# Reshaping a helical minibinder against a MerR family regulator

The target was a MerR family DNA-binding transcriptional regulator from Cryobacterium, possibly just one domain of it.

Target sequence: MLIGEFAERTGLSQRTVRHYDEIHILQASGRSDSGYRLYAPADLDRARIIRSLRALSLTHPEIKDALTTLDLVDSDPDATVSTIRRDLAILISDIEARECSLREQVRVASGFVDLLRSL

Starting binder, 91 residues: MSESEELEERIESLLERIESALEMAENGDDLEDFLEAAAKVGRSVAKVYMRYKGLSNPSASLKDLFRKLAKQYVILVVALRAFIKRAEESQ

Folding the sequences together gives this model.
């Protein structure tokens, strides 16, 4: 499909679609005999991923890094999962530390509220 | 049911749980609920990975499901990093 139809189906502007091709986030799957960009059905799926990452407030460089990692999964899923498991262990440790800090903050706040209620 | 078929069902269940967790992130649900869901998913993915690595000859369908799981797990980890970054910026 050409850029006009692709932009309509993805809800992106044609300017955004061209920009994504230029920065290699979403490259056209091919070119017509006349040199126009051609997009395949699989490009719709990649655009959906990009929109989801944008909804999570990721920047274009962050999206590009995520897409590069996703592309590596197709070539070596085992190595990719192993790397992600290591990074996730660090992330889980950070989450657990943050939970502990938040629970302490709630405990302190609750104690202050109880004091105020004893008026 | 064979070990491979059981593992396929577990992967399909995990894919649904990842999608649910990502919807929590997109909808702006409570940060603590999203973090808990993501941590549970992460532990389950680790178990599935170890079982998958222990198979001598996984079927083509199981390989495809594992590849799909790996891609969705990347998205979940990226979402977690973004949420933690936003939480840090709000302090």
């Amino acid at each position: 499909m050409l850029i006009g139809e692709f932009a309509e189906r993805t809800g992106l502007s044609q300017r955004t679609v061209r920009h994504y091709d230029e920065i290699h986030i979403l490259q056209a799957s091919g070119r017509s005999d006349s040199g126009y960009r051609l997009y395949a059905p699989a490009d719709l799926d990649r655009a959906r991923i990009i929109r989801s990452l944008r909804a999570l407030s990721l920047t274009h460089p962050e999206i590009k890094d995520a897409l590069t990692t996703l592309d590596l999964v197709d070539s070596d899923p085992d190595a990719t999962v192993s790397t992600i498991r290591r990074d996730l262990a660090i992330l889980i440790s950070d989450i657990e530390a943050r939970e502990c800090s938040l629970r302490e903050q709630v405990r302190v706040a609750s104690g202050f509220v109880d004091l105020l209620r004893s008026l | 049911m064979s070990e491979s078929e059981e593992l396929e069902e577990r992967i399909e269940s995990l894919l649904e749980r990842i999608e649910s967790a990502l919807e929590m992130a997109e909808n702006g649900d409570d940060l603590e609920d999203f973090l808990e869901a993501a941590a549970k998913v992460g532990r389950s993915v680790a178990k599935v990975y170890m079982r998958y690595k222990g198979l001598s000859n996984p079927s083509a369908s199981l390989k495809d499901l594992f590849r799909k799981l790996a891609k969705q797990y990347v998205i979940l980890v990226v979402a977690l990093r973004a949420f933690i970054k936003r939480a840090e910026e709000s302090q």

The binder's third helix made most of the contact. Its A70, Y73, V74, I75, V77 and V78 lay against a largely nonpolar target surface that included L58, L70, V73, I84 and L88. Binder K71, R81 and K85 formed salt bridges with target D74, D87 and E62, respectively, and the first two helices added scattered contacts.

All structures and binding outcomes here are computational predictions, and none was measured. Each design mutated the baseline, the best binder up to that point, and was compared with it.

## Design 1: position 75

The first mutation was I to W at position 75, where isoleucine had rested against target L70. By the model, this design was less likely to bind and was set aside. No reliable binding arrangement emerged, perhaps because the indole was too bulky for the space.

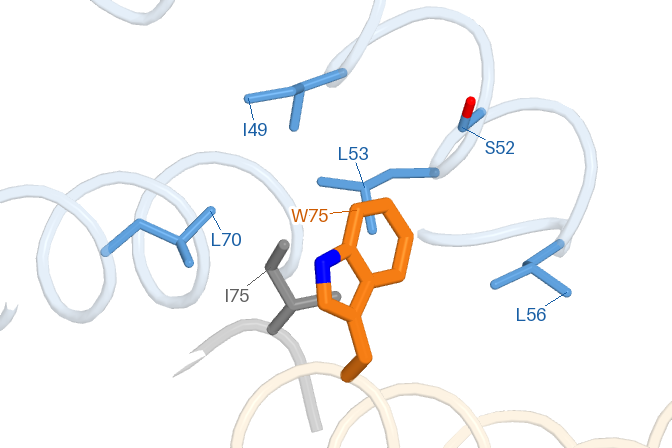
I to W at position 75 near target L53, L56 and L70, with the old side chain gray, the new one orange and target residues blue. The close-ups each come from a single predicted structure, whose polar contacts are dashed; the description keeps to bonds found in a majority of the models.

## Design 2: positions 49 and 66

Y to F at position 49 came with F to M at position 66. The tyrosine had touched target D78, V81 and R85, and the phenylalanine target P77 and V81. Predicted binding became less likely, and the pair was dropped. The complex was too uncertain to show whether the missing hydroxyl or the missing ring mattered.

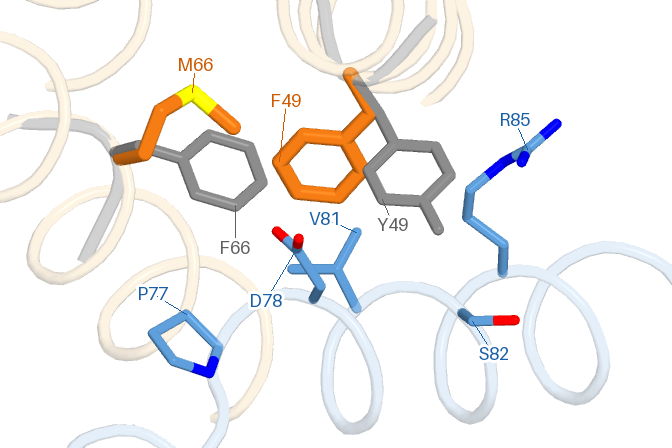
Y to F at position 49 and F to M at position 66, overlaid on the earlier pose near target P77, D78, V81 and R85.

## Design 3: position 67

R to F at position 67 replaced an arginine lying against target D74. The model judged binding less likely, so arginine stayed. It could not place the variant reliably, but a nonpolar ring is plausibly a poor neighbor for a carboxylate.

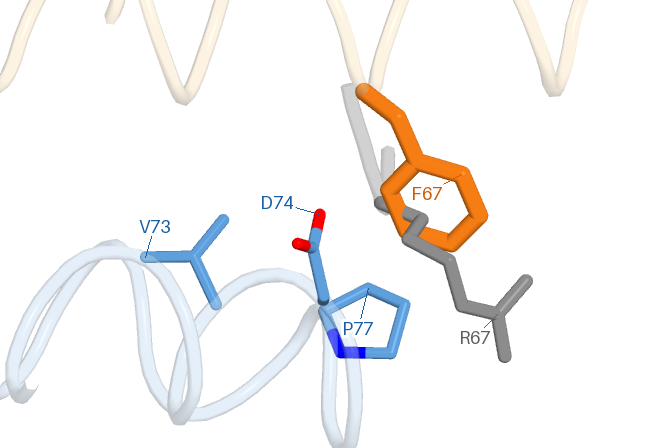
R to F at position 67, with target V73, D74 and P77.

## Design 4: positions 73 and 74

This design combined Y to W at position 73 and V to F at position 74. The tyrosine had contacted target I84 and L88, and the valine target T69, L70 and I84. It was less likely to bind, by the model, and was discarded. Its placement was unresolved, and either enlargement may have crowded the center of the interface.

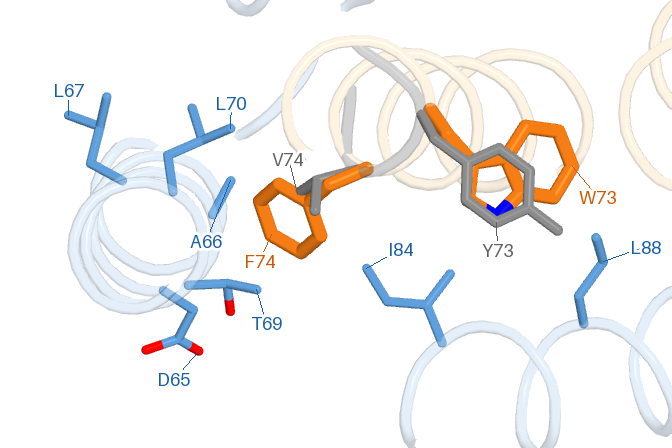
Y to W at position 73 and V to F at position 74, overlaid on the earlier pose near target T69, L70, I84 and L88.

## Design 5: position 74

V to Y at position 74 changed only the valine nestled among target T69, L70 and I84. The predicted chance of binding fell, and valine remained. Neither aromatic tried here had yielded a dependable complex, suggesting too little room for a ring.

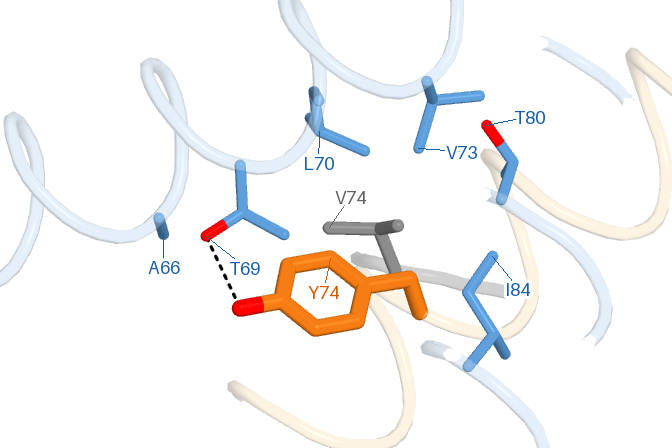
V to Y at position 74, with target T69, L70 and I84.

## Design 6: positions 39 and 49

A to R at position 39 accompanied Y to N at position 49. The alanine had no consistent partner, while the tyrosine lay against target D78, V81 and R85. The model found this design more likely to bind, and it became the baseline.

Binder R39 reached target I92 and formed a salt bridge with target E96, while binder N49 kept contact with target V81. Binder I75 and V77 also gained target L53 and L88, respectively. The new charge pair may have helped, as may the smaller residue at 49, but their effects were not separated.

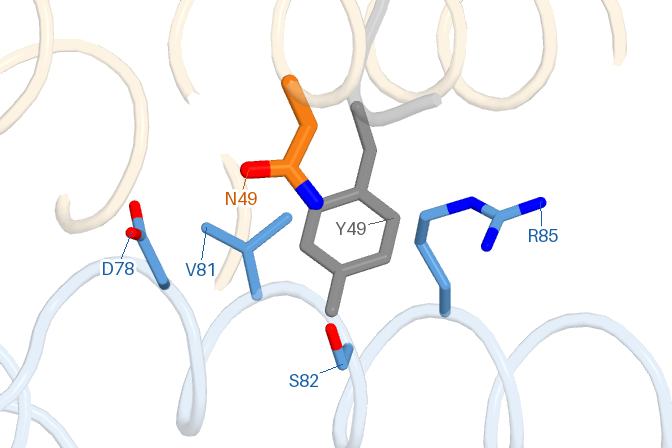
Y to N at position 49, with target D78, V81 and R85.

## Design 7: positions 49 and 53

Next came N to I at position 49 and K to Y at position 53, whose old side chains touched target V81 and D78, respectively. Binding was far less likely in the prediction, and neither was kept. With no trustworthy complex, one can only suspect that greasier side chains suited this partly charged patch poorly.

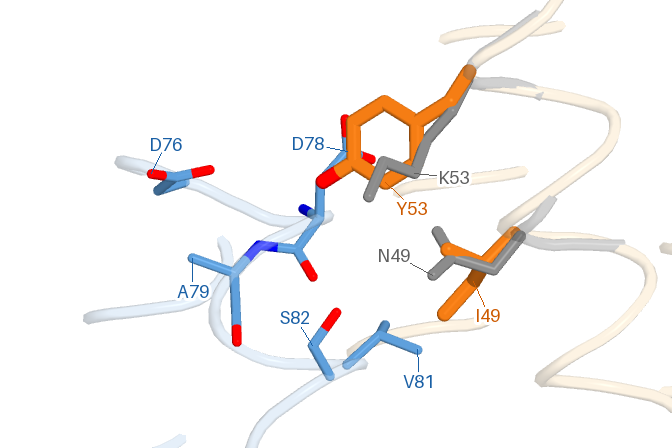
N to I at position 49 and K to Y at position 53, overlaid on the earlier pose near target D78 and V81.

## Design 8: positions 32 and 53

E to K at position 32 was paired with K to L at position 53. The glutamate had sat near the like-charged target E99, and the lysine against target D78. The model rated the pair less likely to bind, leaving the baseline unchanged. Reversing the charge at 32 might have relieved repulsion, but no clear pose emerged to explain the result.

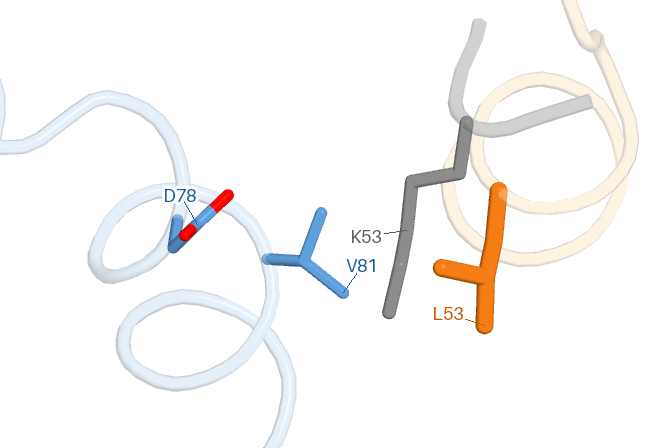
K to L at position 53, with target D78 and V81.

## Design 9: positions 22 and 67

The mutations were L to Y at position 22, which had grazed target L56, and R to L at position 67, then salt-bridged to target D74. This design was far less likely to bind, by the model, and was rejected. Its docking was uncertain. Losing the positive charge beside target D74 would fit design 3, although the tyrosine could also have contributed.

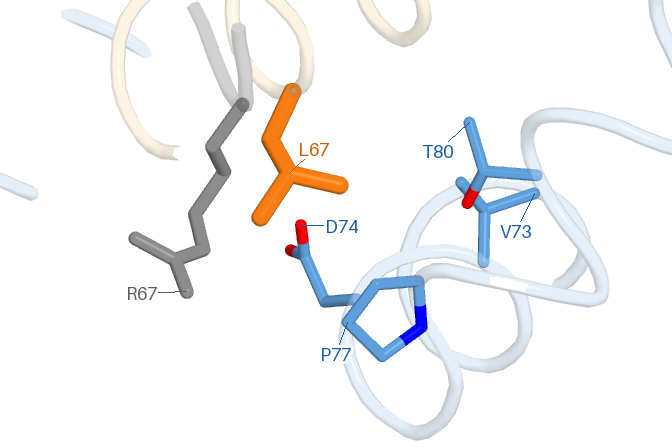
R to L at position 67, with target V73 and D74.

## Design 10: positions 52 and 71

Y to R at position 52 changed a residue without a regular partner. K to Q at position 71 replaced a lysine that lay across target L70 and V73 and paired with target D74. The modelled likelihood of binding declined, so both were dropped. No firm pose was found, but neutral glutamine cannot preserve a salt bridge, a possible cause.

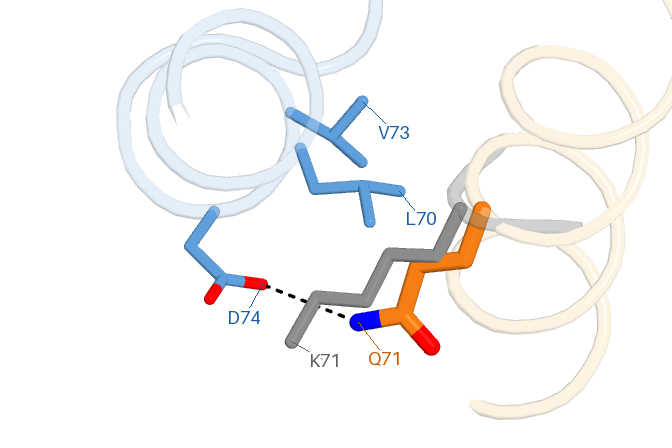
K to Q at position 71, with target L70, V73 and D74.

## Design 11: positions 39 and 80

R to D at position 39 came with L to E at position 80. The arginine had engaged target I92 and E96, and the leucine target L91. The model made binding far less likely, and the baseline stood. The complex was unresolved. Aspartate may have repelled target E96, or glutamate may have spoiled a nonpolar contact.

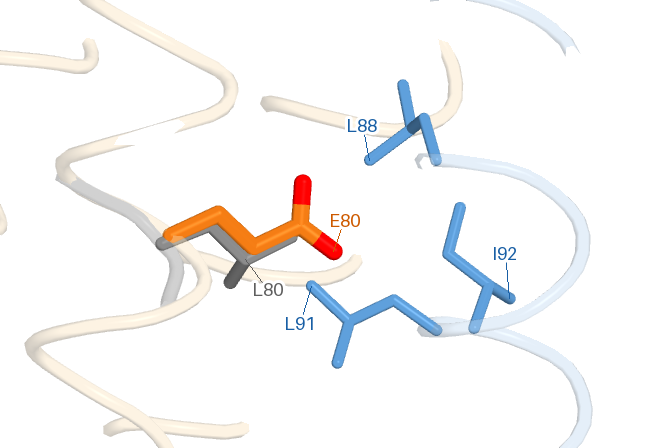
L to E at position 80, overlaid on the earlier pose near target L88, L91 and I92.

## Design 12: positions 26 and 82

This design carried E to M at position 26, which touched target A55 and L56, and A to S at position 82, which brushed target L58. It was about as likely to bind, by the model, and was not adopted. Methionine kept the same partners, and serine hydrogen-bonded to the backbone of target L56. That bond may merely have replaced one to water.

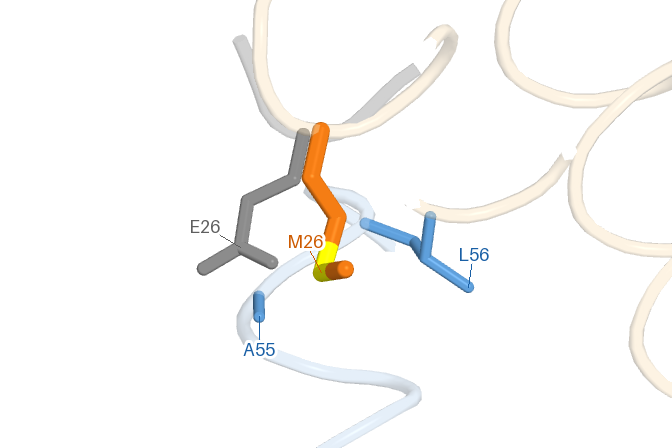
E to M at position 26, with target A55 and L56.

## Design 13: position 73

Y to F at position 73 removed the hydroxyl from a ring touching target I84, R85 and L88. The model judged this design far more likely to bind, making it the baseline.

The binder shifted, and its F73 now lay against target D87, L88 and L91. Binder E32 traded its proximity to target E99 for a salt bridge with target R98, while binder R39 paired with target E99. Burying a hydroxyl is costly without a good partner, so removing it may have let the ring settle among the leucines.

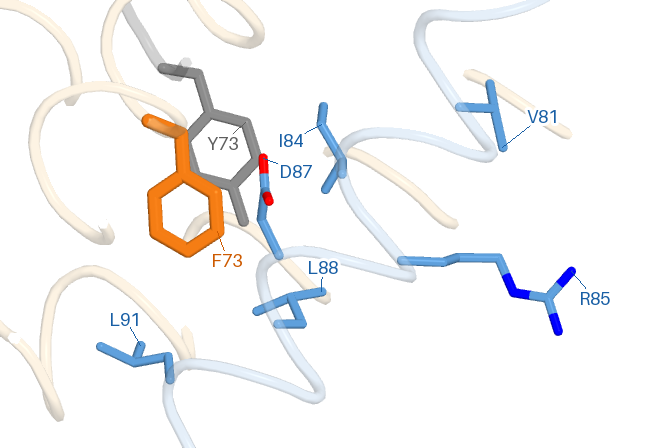
Y to F at position 73, with target I84, R85, D87, L88 and L91.

## Design 14: position 53

K to A at position 53 shortened a lysine that now touched target V81 near the like-charged target R85. The predicted likelihood of binding was essentially unchanged, so the baseline stayed. Alanine still reached target V81, suggesting that the long charged chain added little.

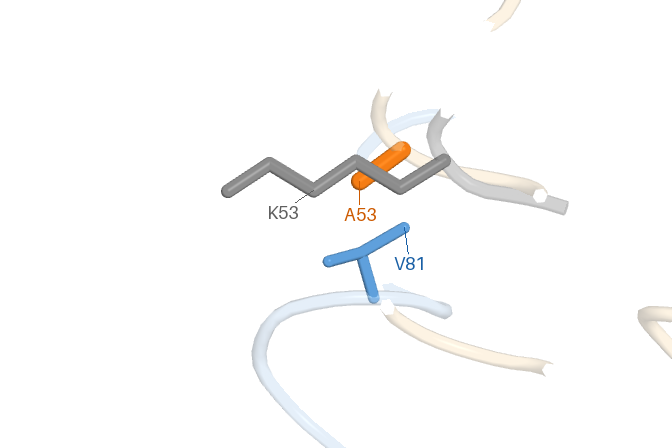
K to A at position 53, with target V81.

## Design 15: positions 53 and 78

K to A at position 53, beside target V81 and R85, was now joined by V to A at position 78, which rested on target L58. By the model, binding became more likely, and both entered the baseline.

Binder A53 retained target V81, and binder A78 only skimmed target L58. Binder L22 gained target L56, and binder L35 gained target I95 and R98, though binder V77 and L80 lost target L91. Since the mutation at 53 was neutral alone, trimming 78 probably made the difference in this background, perhaps by letting the helices reseat.

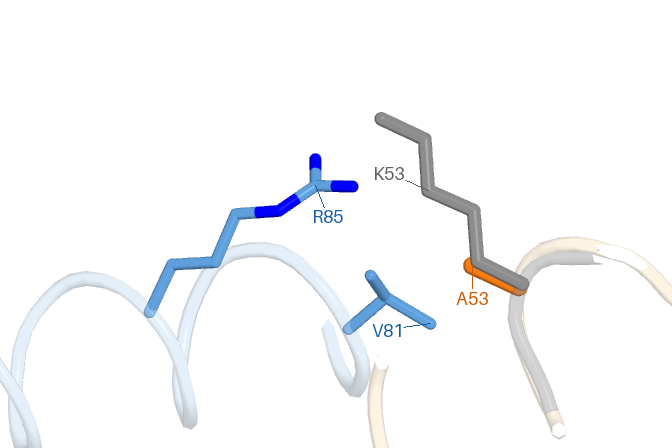
K to A at position 53, with target V81 and R85.

## Design 16: position 84

I to E at position 84 replaced an isoleucine lying against target D94 and R98. Predicted binding was far less likely, so isoleucine stayed. The glutamate sat near target D94, and the salt bridges from binder R39 to target E99 and binder E88 to target R98 disappeared. Repulsion between the acids probably unsettled this end of the interface.

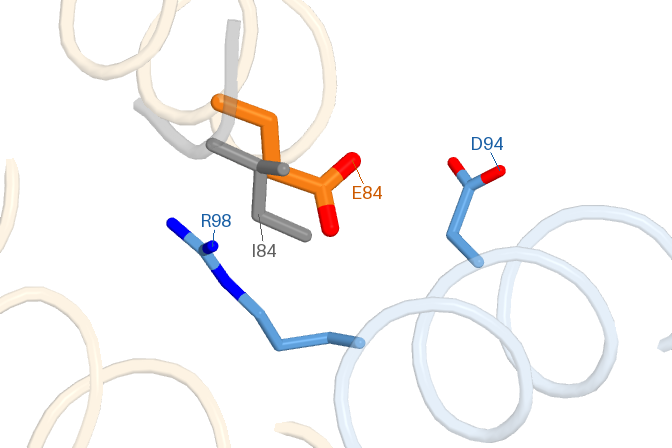
I to E at position 84, with target D94 and R98.

## Design 17: positions 41 and 52

V to A at position 41, which lacked a stable target contact, accompanied Y to F at position 52, by then touching target V81. The model saw about the same chance of binding, and neither was retained. Alanine also lacked a partner, and phenylalanine only grazed target V81, so both sites seemed peripheral.

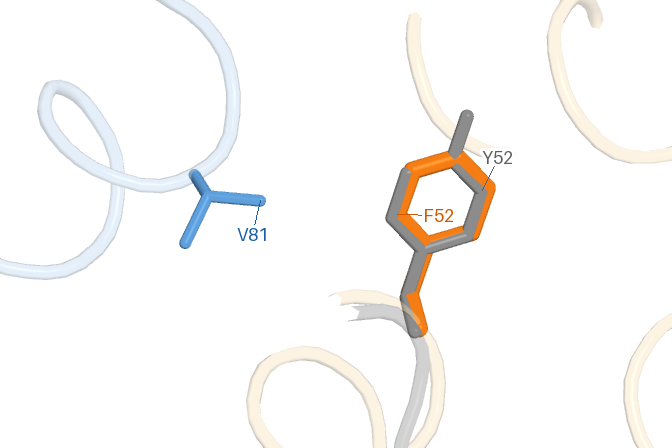
Y to F at position 52, with target V81.

## Design 18: position 50

M to D at position 50 altered a residue with no lasting target contact. Binding was about equally likely by the model, and methionine remained. Aspartate just reached target R85, apparently too loosely for the opposite charges to help.

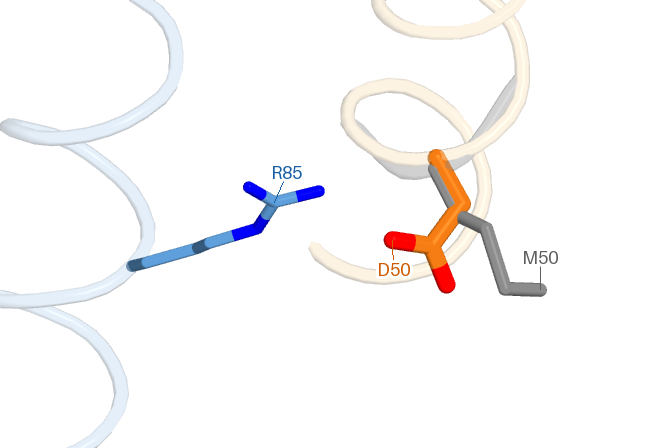
M to D at position 50, with target R85.

## Design 19: positions 53 and 80

A to S at position 53, beside target V81, came with L to K at position 80, which now touched target I95. The model rated this design far less likely to bind, and it was discarded. Serine kept target V81. Lysine lay against target L91 and formed a salt bridge with target D94, but binder L35 lost target I95 and R98. The bridge may not have repaid the lost nonpolar packing, although serine's role was not isolated.

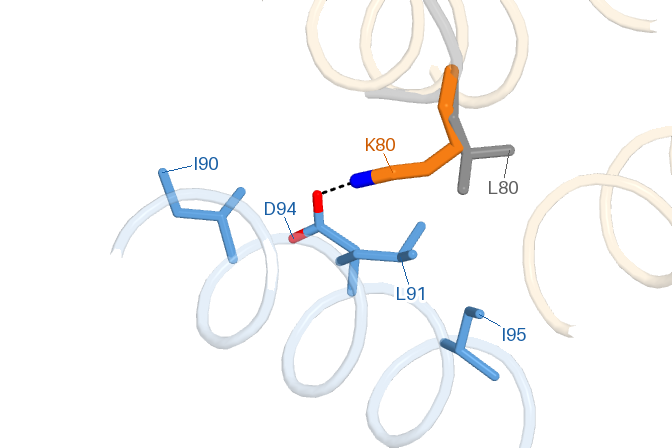
L to K at position 80, with target L91, D94 and I95.

## The resulting binder

Design 15 was the best overall, with a confidently modelled interface, and was predicted to be far more likely to bind than the start. It carried A to R at position 39, Y to N at 49, K to A at 53, Y to F at 73 and V to A at 78.

Final sequence: MSESEELEERIESLLERIESALEMAENGDDLEDFLEAARKVGRSVAKVNMRYAGLSNPSASLKDLFRKLAKQFVILVAALRAFIKRAEESQ

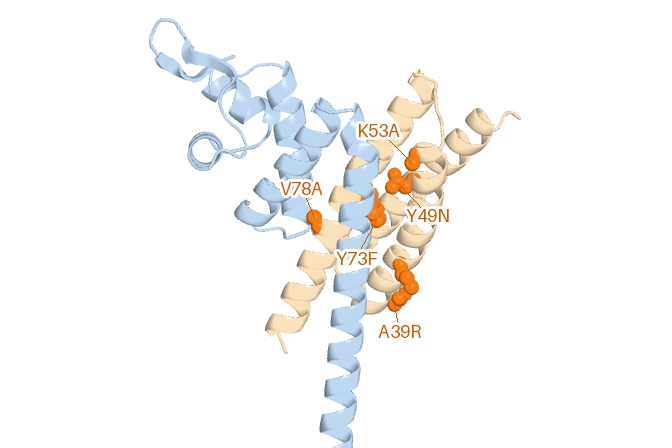
The whole final complex, with the target pale blue, the binder pale orange and side chains that differ from the start as orange spheres.

## What this target wants

The predictions favor a nonpolar, modestly sized face on the binder's third helix. The clearest preference was phenylalanine at 73, against target L88 and L91. They also favor valine at 74 against target T69 and L70, isoleucine at 75 against target L53, and alanine at 78. Further along, binder L35, L80 and I84 supplied nonpolar packing around target D94, I95 and R98.

Around that core, the favored designs paired opposite charges: binder R39 with target E99, K71 with target D74, and E32 with target R98. They kept arginine at 67 and had small residues at 49 and 53 near target V81, although several of these choices were tested only in pairs.

The predictions argue against large rings at binder 74 or 75, nonpolar replacements at 67, an acid at 84 and, less certainly, either charge at 80. An added hydrogen bond or salt bridge did not by itself make predicted binding more likely.